# Fitting a helical minibinder to tsl2331, one variant at a time

A binder that covers a greasy patch also has to accommodate the charges around it. That was the problem posed by this site on the putative bacterial regulatory protein tsl2331, where leucine, isoleucine and valine side chains lay among acidic and basic residues and exposed stretches of backbone.

Target sequence: MLNIGFGNYISPQRLLAIVSPDSAPIKRLILEAREHHHLIDATHGRRTRAVLVLDGEIIVLSALHPETLVARLSPPP

Starting binder sequence: SEEEEREIERIVQLFGRDPRAGLRLYSRRVRGEDQERARALFRLILRERAAGDSPEEIAEIGRAAMVVAEARARARARQ

Co-folded model of the target and the binder:
Amino acid sequence: MLNIGFGNYISPQRLLAIVSPDSAPIKRLILEAREHHHLIDATHGRRTRAVLVLDGEIIVLSALHPETLVARLSPPP
Amino acid sequence: SEEEEREIERIVQLFGRDPRAGLRLYSRRVRGEDQERARALFRLILRERAAGDSPEEIAEIGRAAMVVAEARARARARQ
């Protein structure tokens, strides 16, 4: 399981991409996910720093930096 | 390695110009256990192209997907 902050976890097997919230394509993805109730906000009110794109059109918002999440995907032994 | 990084960058740029070709190279890197992720990525890219995303925006999605794929590959190599 991948820790995405505040005691929230996702399956890394479902993770497609980790993107910046400021990129143009991700703004559309977030809007559509919200409209279809596929948006999970795991920021706990903090600034969104990473957008996790999962399969099934699910979008998860995290307050962790993309670099932190990438490091957790490949932790040291 | 520097050669590996150049290859990754080529795949990323290919996503923007020729998404089918980019996905083909991505699929080779993620191996069999990640085939469902490759299919899901292909569906995402097709949807974003239909929504009018530019080649550069598609390449950004490809880059983000390659970062995840490489992190997972490194984790597998350590086992």
């Amino acid at each position: 399981m991948l820790n995405i902050g505040f005691g929230n976890y996702i399956s890394p097997q479902r993770l497609l991409a980790i993107v910046s919230p400021d990129s143009a394509p991700i703004k559309r993805l977030i809007l559509e996910a919200r409209e279809h109730h596929h948006l999970i906000d795991a920021t706990h009110g903090r600034r969104t720093r990473a957008v996790l794109v999962l399969d099934g059109e699910i979008i998860v918002l995290s307050a962790l930096h993309p670099e932190t999440l990438v490091a957790r995907l490949s932790p040291p032994p | 390695s520097e050669e590996e990084e150049r290859e990754i960058e080529r795949i990323v740029q290919l996503f923007g110009r020729d998404p089918r070709a980019g996905l083909r190279l991505y699929s080779r890197r993620v191996r069999g256990e990640d085939q469902e992720r490759a299919r899901a990525l292909f569906r995402l890219i097709l949807r974003e192209r239909a929504a009018g995303d530019s080649p550069e925006e598609i390449a950004e999605i490809g880059r983000a997907a390659m970062v995840v794929a490489e992190a997972r590959a490194r984790a597998r190599a350590r086992q």

The 79-residue binder met the target with its third and fourth helices. Each variant carried one or more swaps and was compared with the design it was made from, the running best. All structures and binding effects described here were computed, not measured.

## R47Y + R72H

For R47Y + R72H, the prediction was looser binding than for the starting design. The binder's Arg47, on helix 3, had formed a salt bridge with the target's Glu32. Its Arg72, on helix 4, had hydrogen-bonded to the backbone of target Pro12 and rested against Gln13.

The variant could not be placed reliably on the target, so its contacts were unknown. Losing long, charged side chains may have hurt, but neither swap could be blamed individually. Both were dropped.

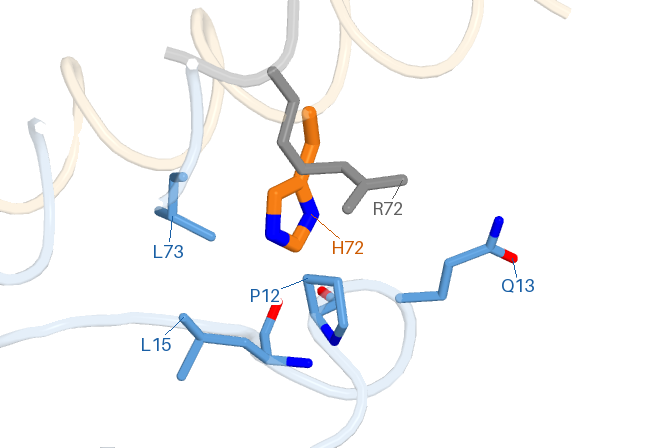
R72H beside target Pro12, Gln13, Leu15 and Leu73, with the old side chain in gray, the new one in orange and target residues in blue. Only one of the repeated predictions is pictured each time, with dashes for its possible hydrogen bonds; only those that persist from model to model count as bonds in the text.

## E48R

The E48R variant was expected to bind far more tightly than the running best. On helix 3, the binder's Glu48 had lain against target Leu29, with its negative charge close to that of Glu32. Arginine kept the Leu29 contact and formed a salt bridge with Glu32, although it sat near the target's positive Arg28. Elsewhere, binder Glu60 gained a hydrogen bond to target Ser23, and binder Ile61 settled against target Ile26.

Relief of repulsion, the new bridge or the added contacts could each have contributed. E48R was carried forward.

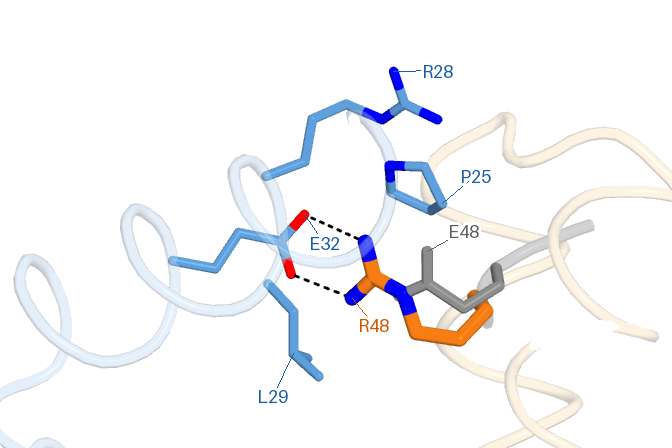
E48R with target Pro25, Arg28, Leu29 and Glu32.

## E5R + M66F

With E5R + M66F, computed binding came out stronger than for the running best. Neither binder position, 5 on helix 1 or 66 on helix 4, made steady contact with the target before or after, and binder Ala75 lost its packing against target Ser74. The contacts did not explain the gain, and the two swaps were never separated. Both were kept.

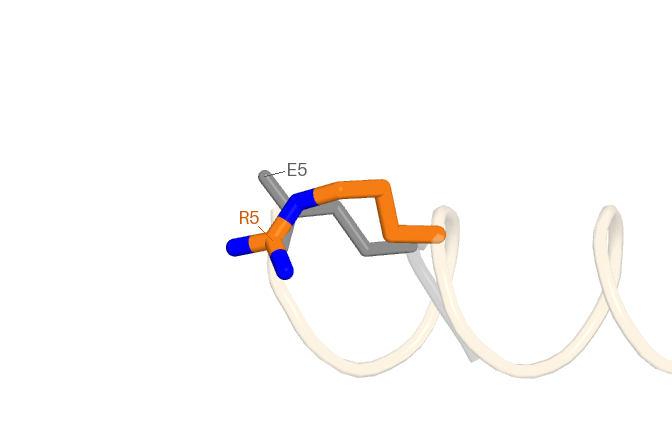
E5R, with no target residue near enough to be drawn.

## R78Q

Swapping in R78Q left the design an about equally good binder in the prediction. Near the end of helix 4, the binder's Arg78 had hydrogen-bonded to target Ser74 and to the backbone of Ser74 and Pro75. The shorter, neutral glutamine only grazed those residues and Pro77. Such bonds probably added little, perhaps because water could replace them at the edge of the interface. Arg78 stayed.

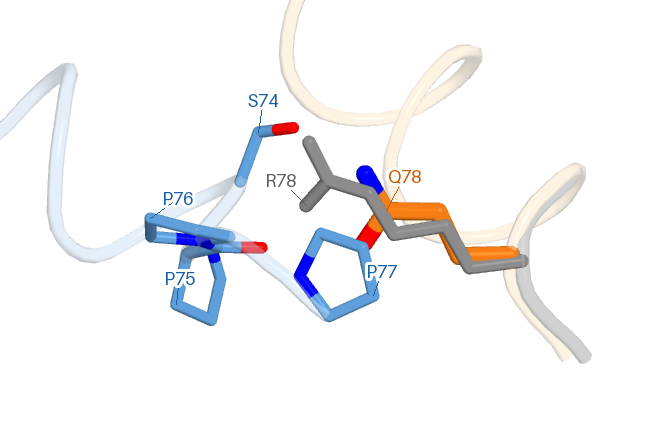
R78Q with target Ser74, Pro75, Pro76 and Pro77.

## A64L

Once A64L was made, the binder was predicted to grip far more loosely than the running best. Its Ala64, on helix 4, had only brushed the target strand running through Leu16, Ala17, Ile18 and Val19. With leucine, no dependable bound arrangement emerged.

Leucine would seem to match such a hydrophobic strand, so size was the likely problem: a space that accepted a methyl group may have had no room for more. Alanine was retained.

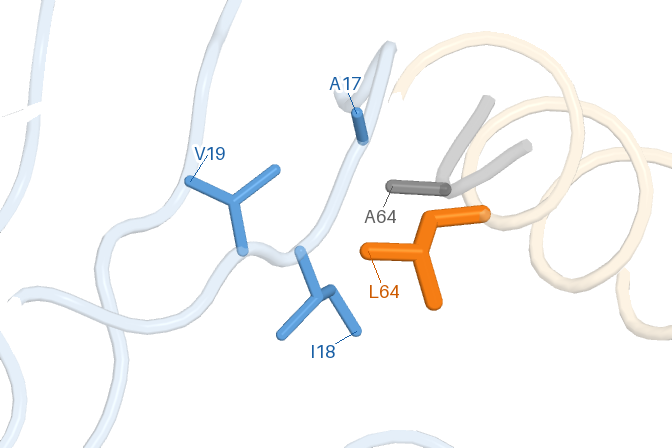
A64L with target Ala17, Ile18 and Val19.

## G16A

Assessed for binding to the target, the G16A variant was predicted to hold on more strongly than the running best. This helix 1 position had no lasting target contact as either residue. Elsewhere, binder Arg37 and Arg72 lost hydrogen bonds to the backbone of target Gln13 and Pro12, respectively, and binder Glu60 lost its bond to target Ser23.

These changes did not account for the gain. Alanine favors helices more than glycine does, so it may have steadied the binder's fold. G16A was carried forward.

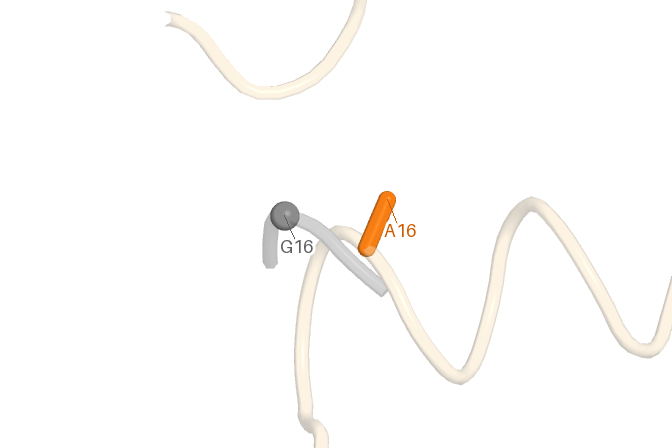
G16A, with no target residue close enough to appear.

## R48L

As for R48L, the binder was modelled to bind much like the running best. Leucine kept the contact with target Leu29, giving up both the salt bridge to Glu32 and the like-charge encounter with Arg28. Among other shifts, binder Arg47 moved its salt bridge from target Glu57 to target Glu32, and binder Ala51 came to rest on target Arg28.

This suggested that the earlier E48R gain owed more to removing glutamate than to adding arginine, though Arg47 may have compensated here. Arg48 stayed.

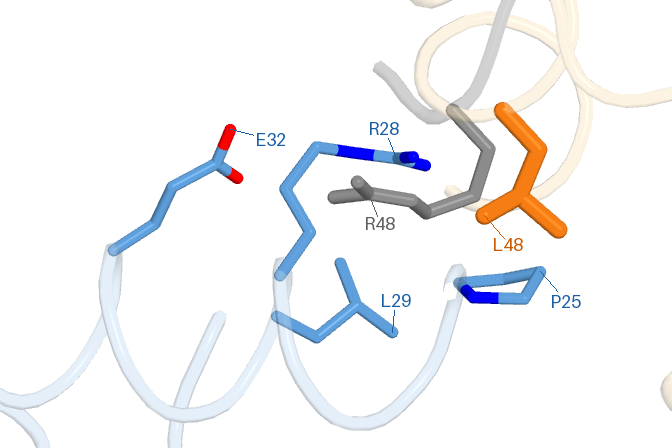
R48L with target Pro25, Arg28, Leu29 and Glu32.

## E57K

The E57K variant was expected to bind far less tightly than the running best. The binder's Glu57, on helix 4, had leaned on target Pro25 and formed a salt bridge with Arg28. Lysine preserved the Pro25 contact but lost the bridge. Since the packing survived, charge was the likely cause, as a positive group now stood where the target's arginine had found an acidic partner. The swap was discarded.

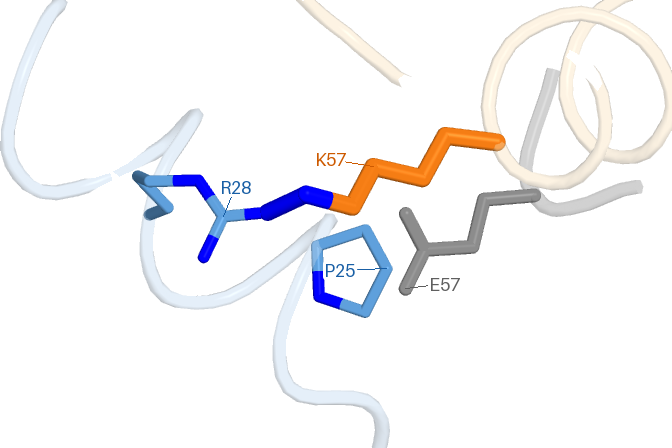
E57K with target Pro25 and Arg28.

## R72M + A75W

With R72M + A75W, predicted binding came out weaker than for the running best. Binder Arg72 had lain against target Pro12 and Gln13, whereas methionine reached only Pro12. One helical turn along, binder Ala75 had skimmed target Leu73 and Ser74, and tryptophan made fuller contact with Ser74.

Both swaps put large hydrophobic groups near polar target residues, which may have been a poor match, but either could have caused the loss. Neither was kept.

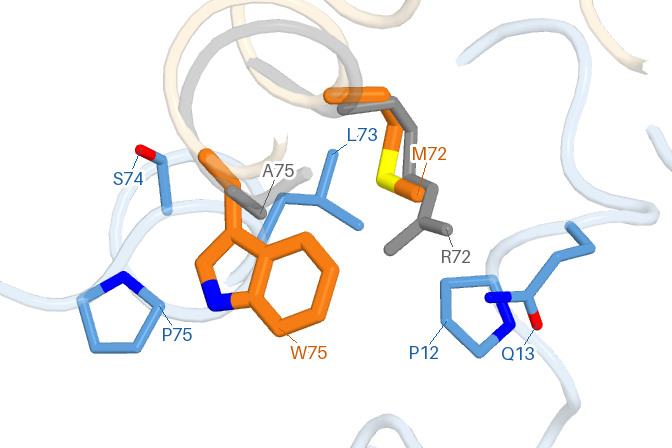
R72M + A75W with target Pro12, Gln13, Leu73, Ser74 and Pro75.

## R78G

Swapping in R78G left modelled binding about as good as before. In the running best, binder Arg78 hydrogen-bonded to the backbone of target Pro75 and lay against Pro77. Glycine, with no side chain, made no steady contact, which strengthened the inference that this end of helix 4 contributed little. The running best was unchanged.

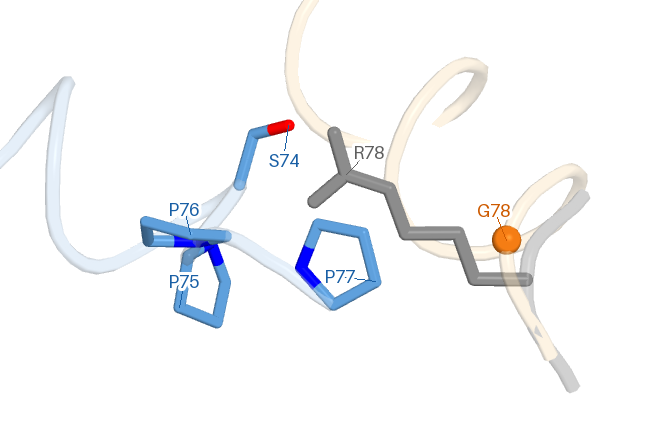
R78G with target Ser74, Pro75, Pro76 and Pro77.

## D53V + A64Q

Once D53V + A64Q was made, the computed grip was far looser than that of the running best. Asp53, in the binder's loop between helices 3 and 4, had formed a salt bridge with target Arg28, while valine rested on Pro25 instead. Binder Gln64 pressed against target Ile18 and Val19, which alanine had hardly touched. Among other changes, binder Glu57 lost its own bridge to Arg28, and binder Ile61 left target Ile26.

Taking acidic partners from Arg28 and crowding a polar amide against the strand were both plausible causes, and this variant could not distinguish them. Both swaps were dropped.

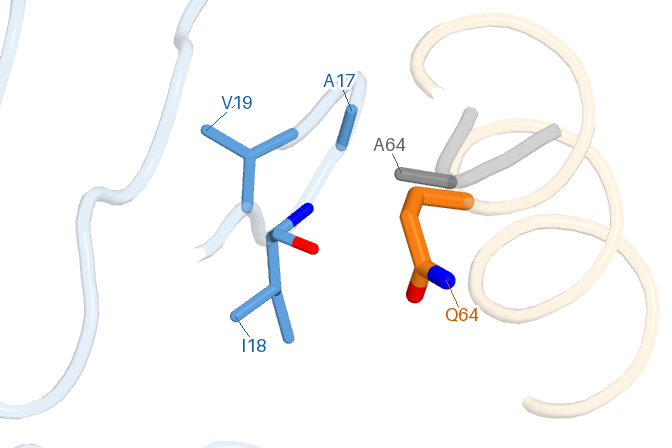
A64Q with target Ala17, Ile18 and Val19.

## R37A

When target binding was computed for R37A, the variant bound far less strongly than the running best. From helix 3, the binder's Arg37 had hydrogen-bonded to the backbone of target Pro12 and Leu15. Alanine managed only a glancing contact with Leu16.

Binder Arg72 gave up its packing to bond with those same backbone segments, and binder Glu60 regained target Ser23, but this apparently did not compensate. Arginine is well suited to donating hydrogen bonds to backbone carbonyls, and position 37 seemed the better place to do it from. Arg37 stayed.

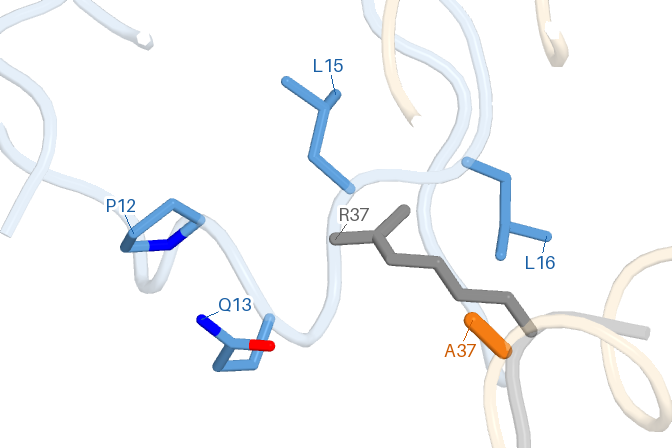
R37A with target Pro12, Gln13, Leu15 and Leu16.

## R48E

For R48E, which restored the starting residue, the prediction was far looser binding. Glutamate still lay against target Leu29, but its salt bridge went to Arg28, whereas arginine's had gone to Glu32. Meanwhile, binder Glu57 lost its bridge to Arg28, and binder Leu44 and Ile61 lost their packing against target Val53 and Ile26, respectively.

A new salt bridge was thus no guarantee of a gain. With arginine and leucine both accepted, negative charge appeared to be the liability here. Arg48 was retained.

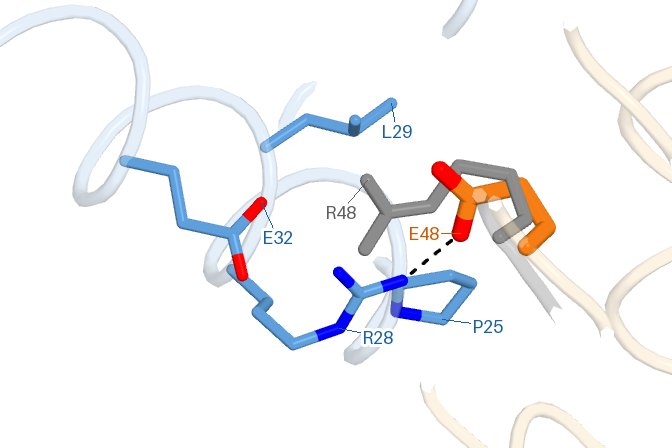
R48E with target Pro25, Arg28, Leu29 and Glu32.

## R47H

The R47H variant was expected to bind about as well as the running best. By this stage, binder Arg47 lay along the target's Glu57 and formed a salt bridge with it. The shorter histidine made only faint contact with target Glu32 and Glu57. The bridge seemed dispensable, but the swap offered no clear gain and was not adopted.

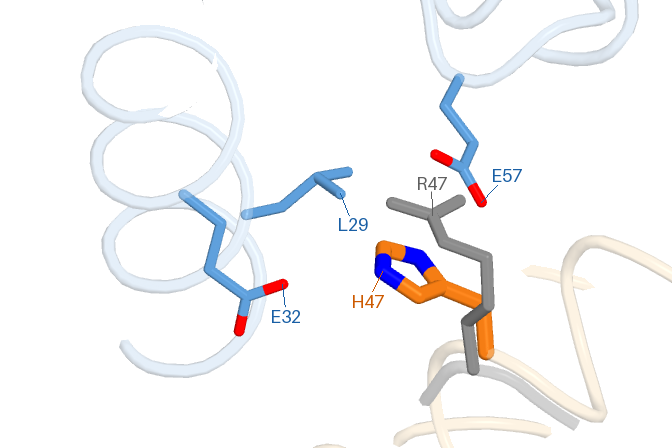
R47H with target Leu29, Glu32 and Glu57.

## R78Q on the G16A background

With R78Q made again, now alongside G16A, predicted binding came out about equal to the running best. Binder Arg78 gave up its hydrogen bond to the backbone of target Pro75 and its packing against Pro77, and glutamine just brushed Ser74 and Pro75. This agreed with both earlier variants at the position, and Arg78 remained.

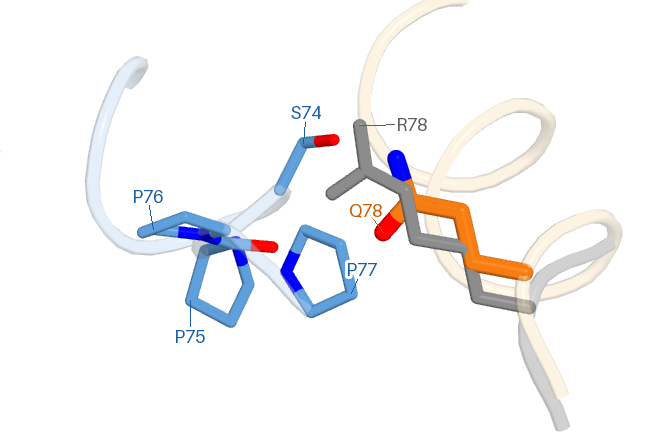
R78Q beside target Ser74, Pro75, Pro76 and Pro77.

## I58V

Swapping in I58V left a binder of about the same computed strength. The swap trimmed one carbon from a helix 4 side chain that had no steady contact with the target in either form. Such a conservative change probably left the binding face intact. Ile58 was kept.

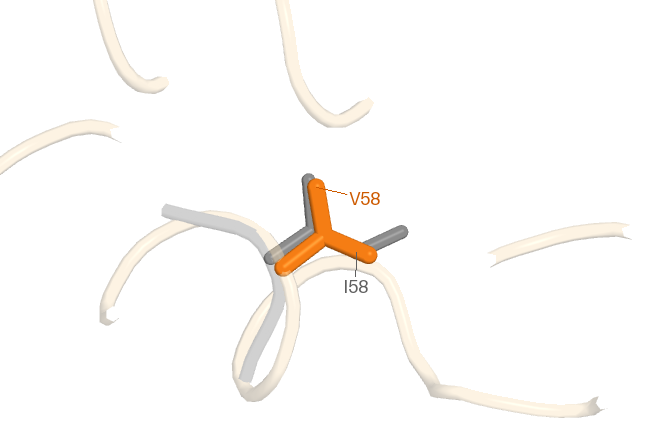
I58V, with no target residue close enough to be drawn.

## L44R

Once L44R was made, the binder was predicted to grip far more loosely than the running best. Its Leu44, on helix 3, had nestled against target Val53. Arginine kept that contact, hydrogen-bonded to the backbone of target Leu54 and formed a salt bridge with target Glu57. Elsewhere, binder Arg37 lost its bond to the backbone of target Pro12, binder Arg72 traded packing there for a hydrogen bond, and binder Ile61 left target Ile26.

The new polar contacts probably could not repay the cost of fitting a long, charged group into a largely hydrophobic spot. Leu44 stayed.

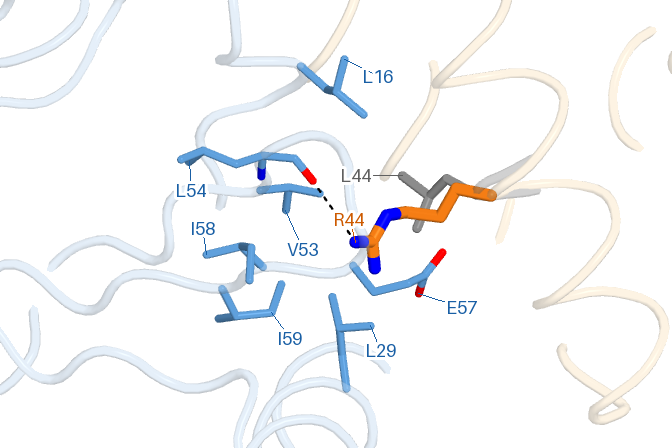
L44R with target Leu16, Leu29, Val53, Leu54, Glu57, Ile58 and Ile59.

## A40I + R72N

Assessed against the target, A40I + R72N was modelled to bind far less strongly than the running best. Binder Ala40, on helix 3, had sat against target Leu16, and the bulkier isoleucine also reached Asp55. Binder Asn72 replaced arginine's packing against target Pro12 and Gln13 with a hydrogen bond to the Pro12 backbone. Binder Arg37 lost its own bond to Pro12, and binder Arg43 lost its salt bridge with target Asp55.

Either swap could have displaced useful neighboring contacts, and neither was carried forward.

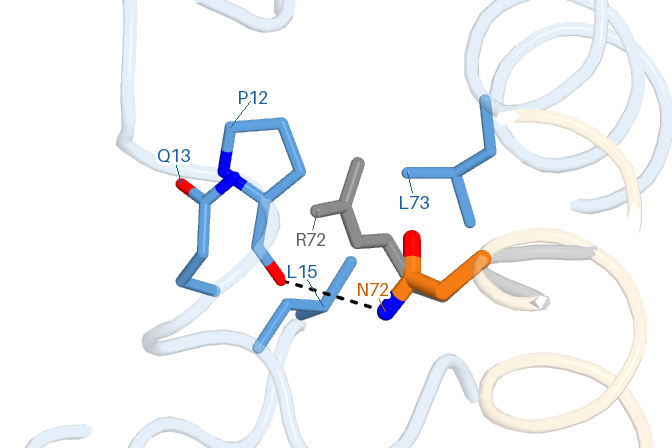
R72N with target Pro12, Gln13, Leu15 and Leu73.

## R74K

As for R74K, predicted binding was much like that of the running best. On the binder's helix 4, arginine and lysine alike only skimmed the target's Ser74. The swap preserved the positive charge and had little contact to disturb. It was not adopted.

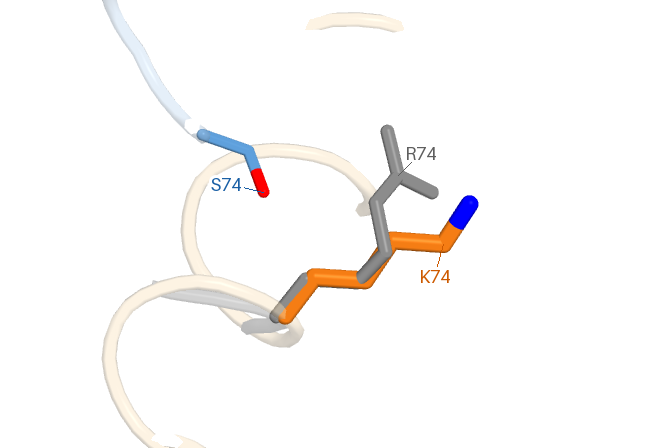
R74K with target Ser74.

## The final design and what the target wanted

The best design overall carried E5R + G16A + E48R + M66F. It was predicted to bind far better than the starting design, and its interface was modelled with confidence.

Final binder sequence: SEEERREIERIVQLFARDPRAGLRLYSRRVRGEDQERARALFRLILRRRAAGDSPEEIAEIGRAAFVVAEARARARARQ

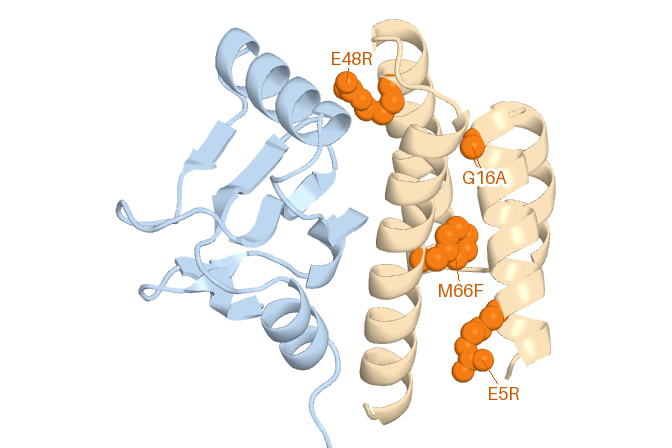
The whole final complex, with the target in pale blue, the binder in pale orange and side chains that differ from the start as orange spheres.

At the hydrophobic center, the predictions favored leucine over arginine at binder position 44, against target Val53, and a small alanine at 64, facing the strand from Leu16 to Val19. The binder's Ala40, Ile61, Val67, Val68 and Ala71 supplied further nonpolar packing, though none was tested alone.

Around that center, they favored arginine at binder position 37 for the target backbone at Pro12 and Leu15, an acid at 57 for target Arg28, and arginine or leucine at 48, over target Leu29. Binder Asp53 and Arg72 looked worth keeping, but only on evidence from paired swaps. Binder positions 47, 58, 74 and 78 tolerated the single swaps tried, while G16A and E5R + M66F helped without any steady target contact.

The changes the predictions most clearly disfavored on the binder were added bulk at 64, positive charge at 44 or 57, negative charge at 48, and removal of the arginine at 37.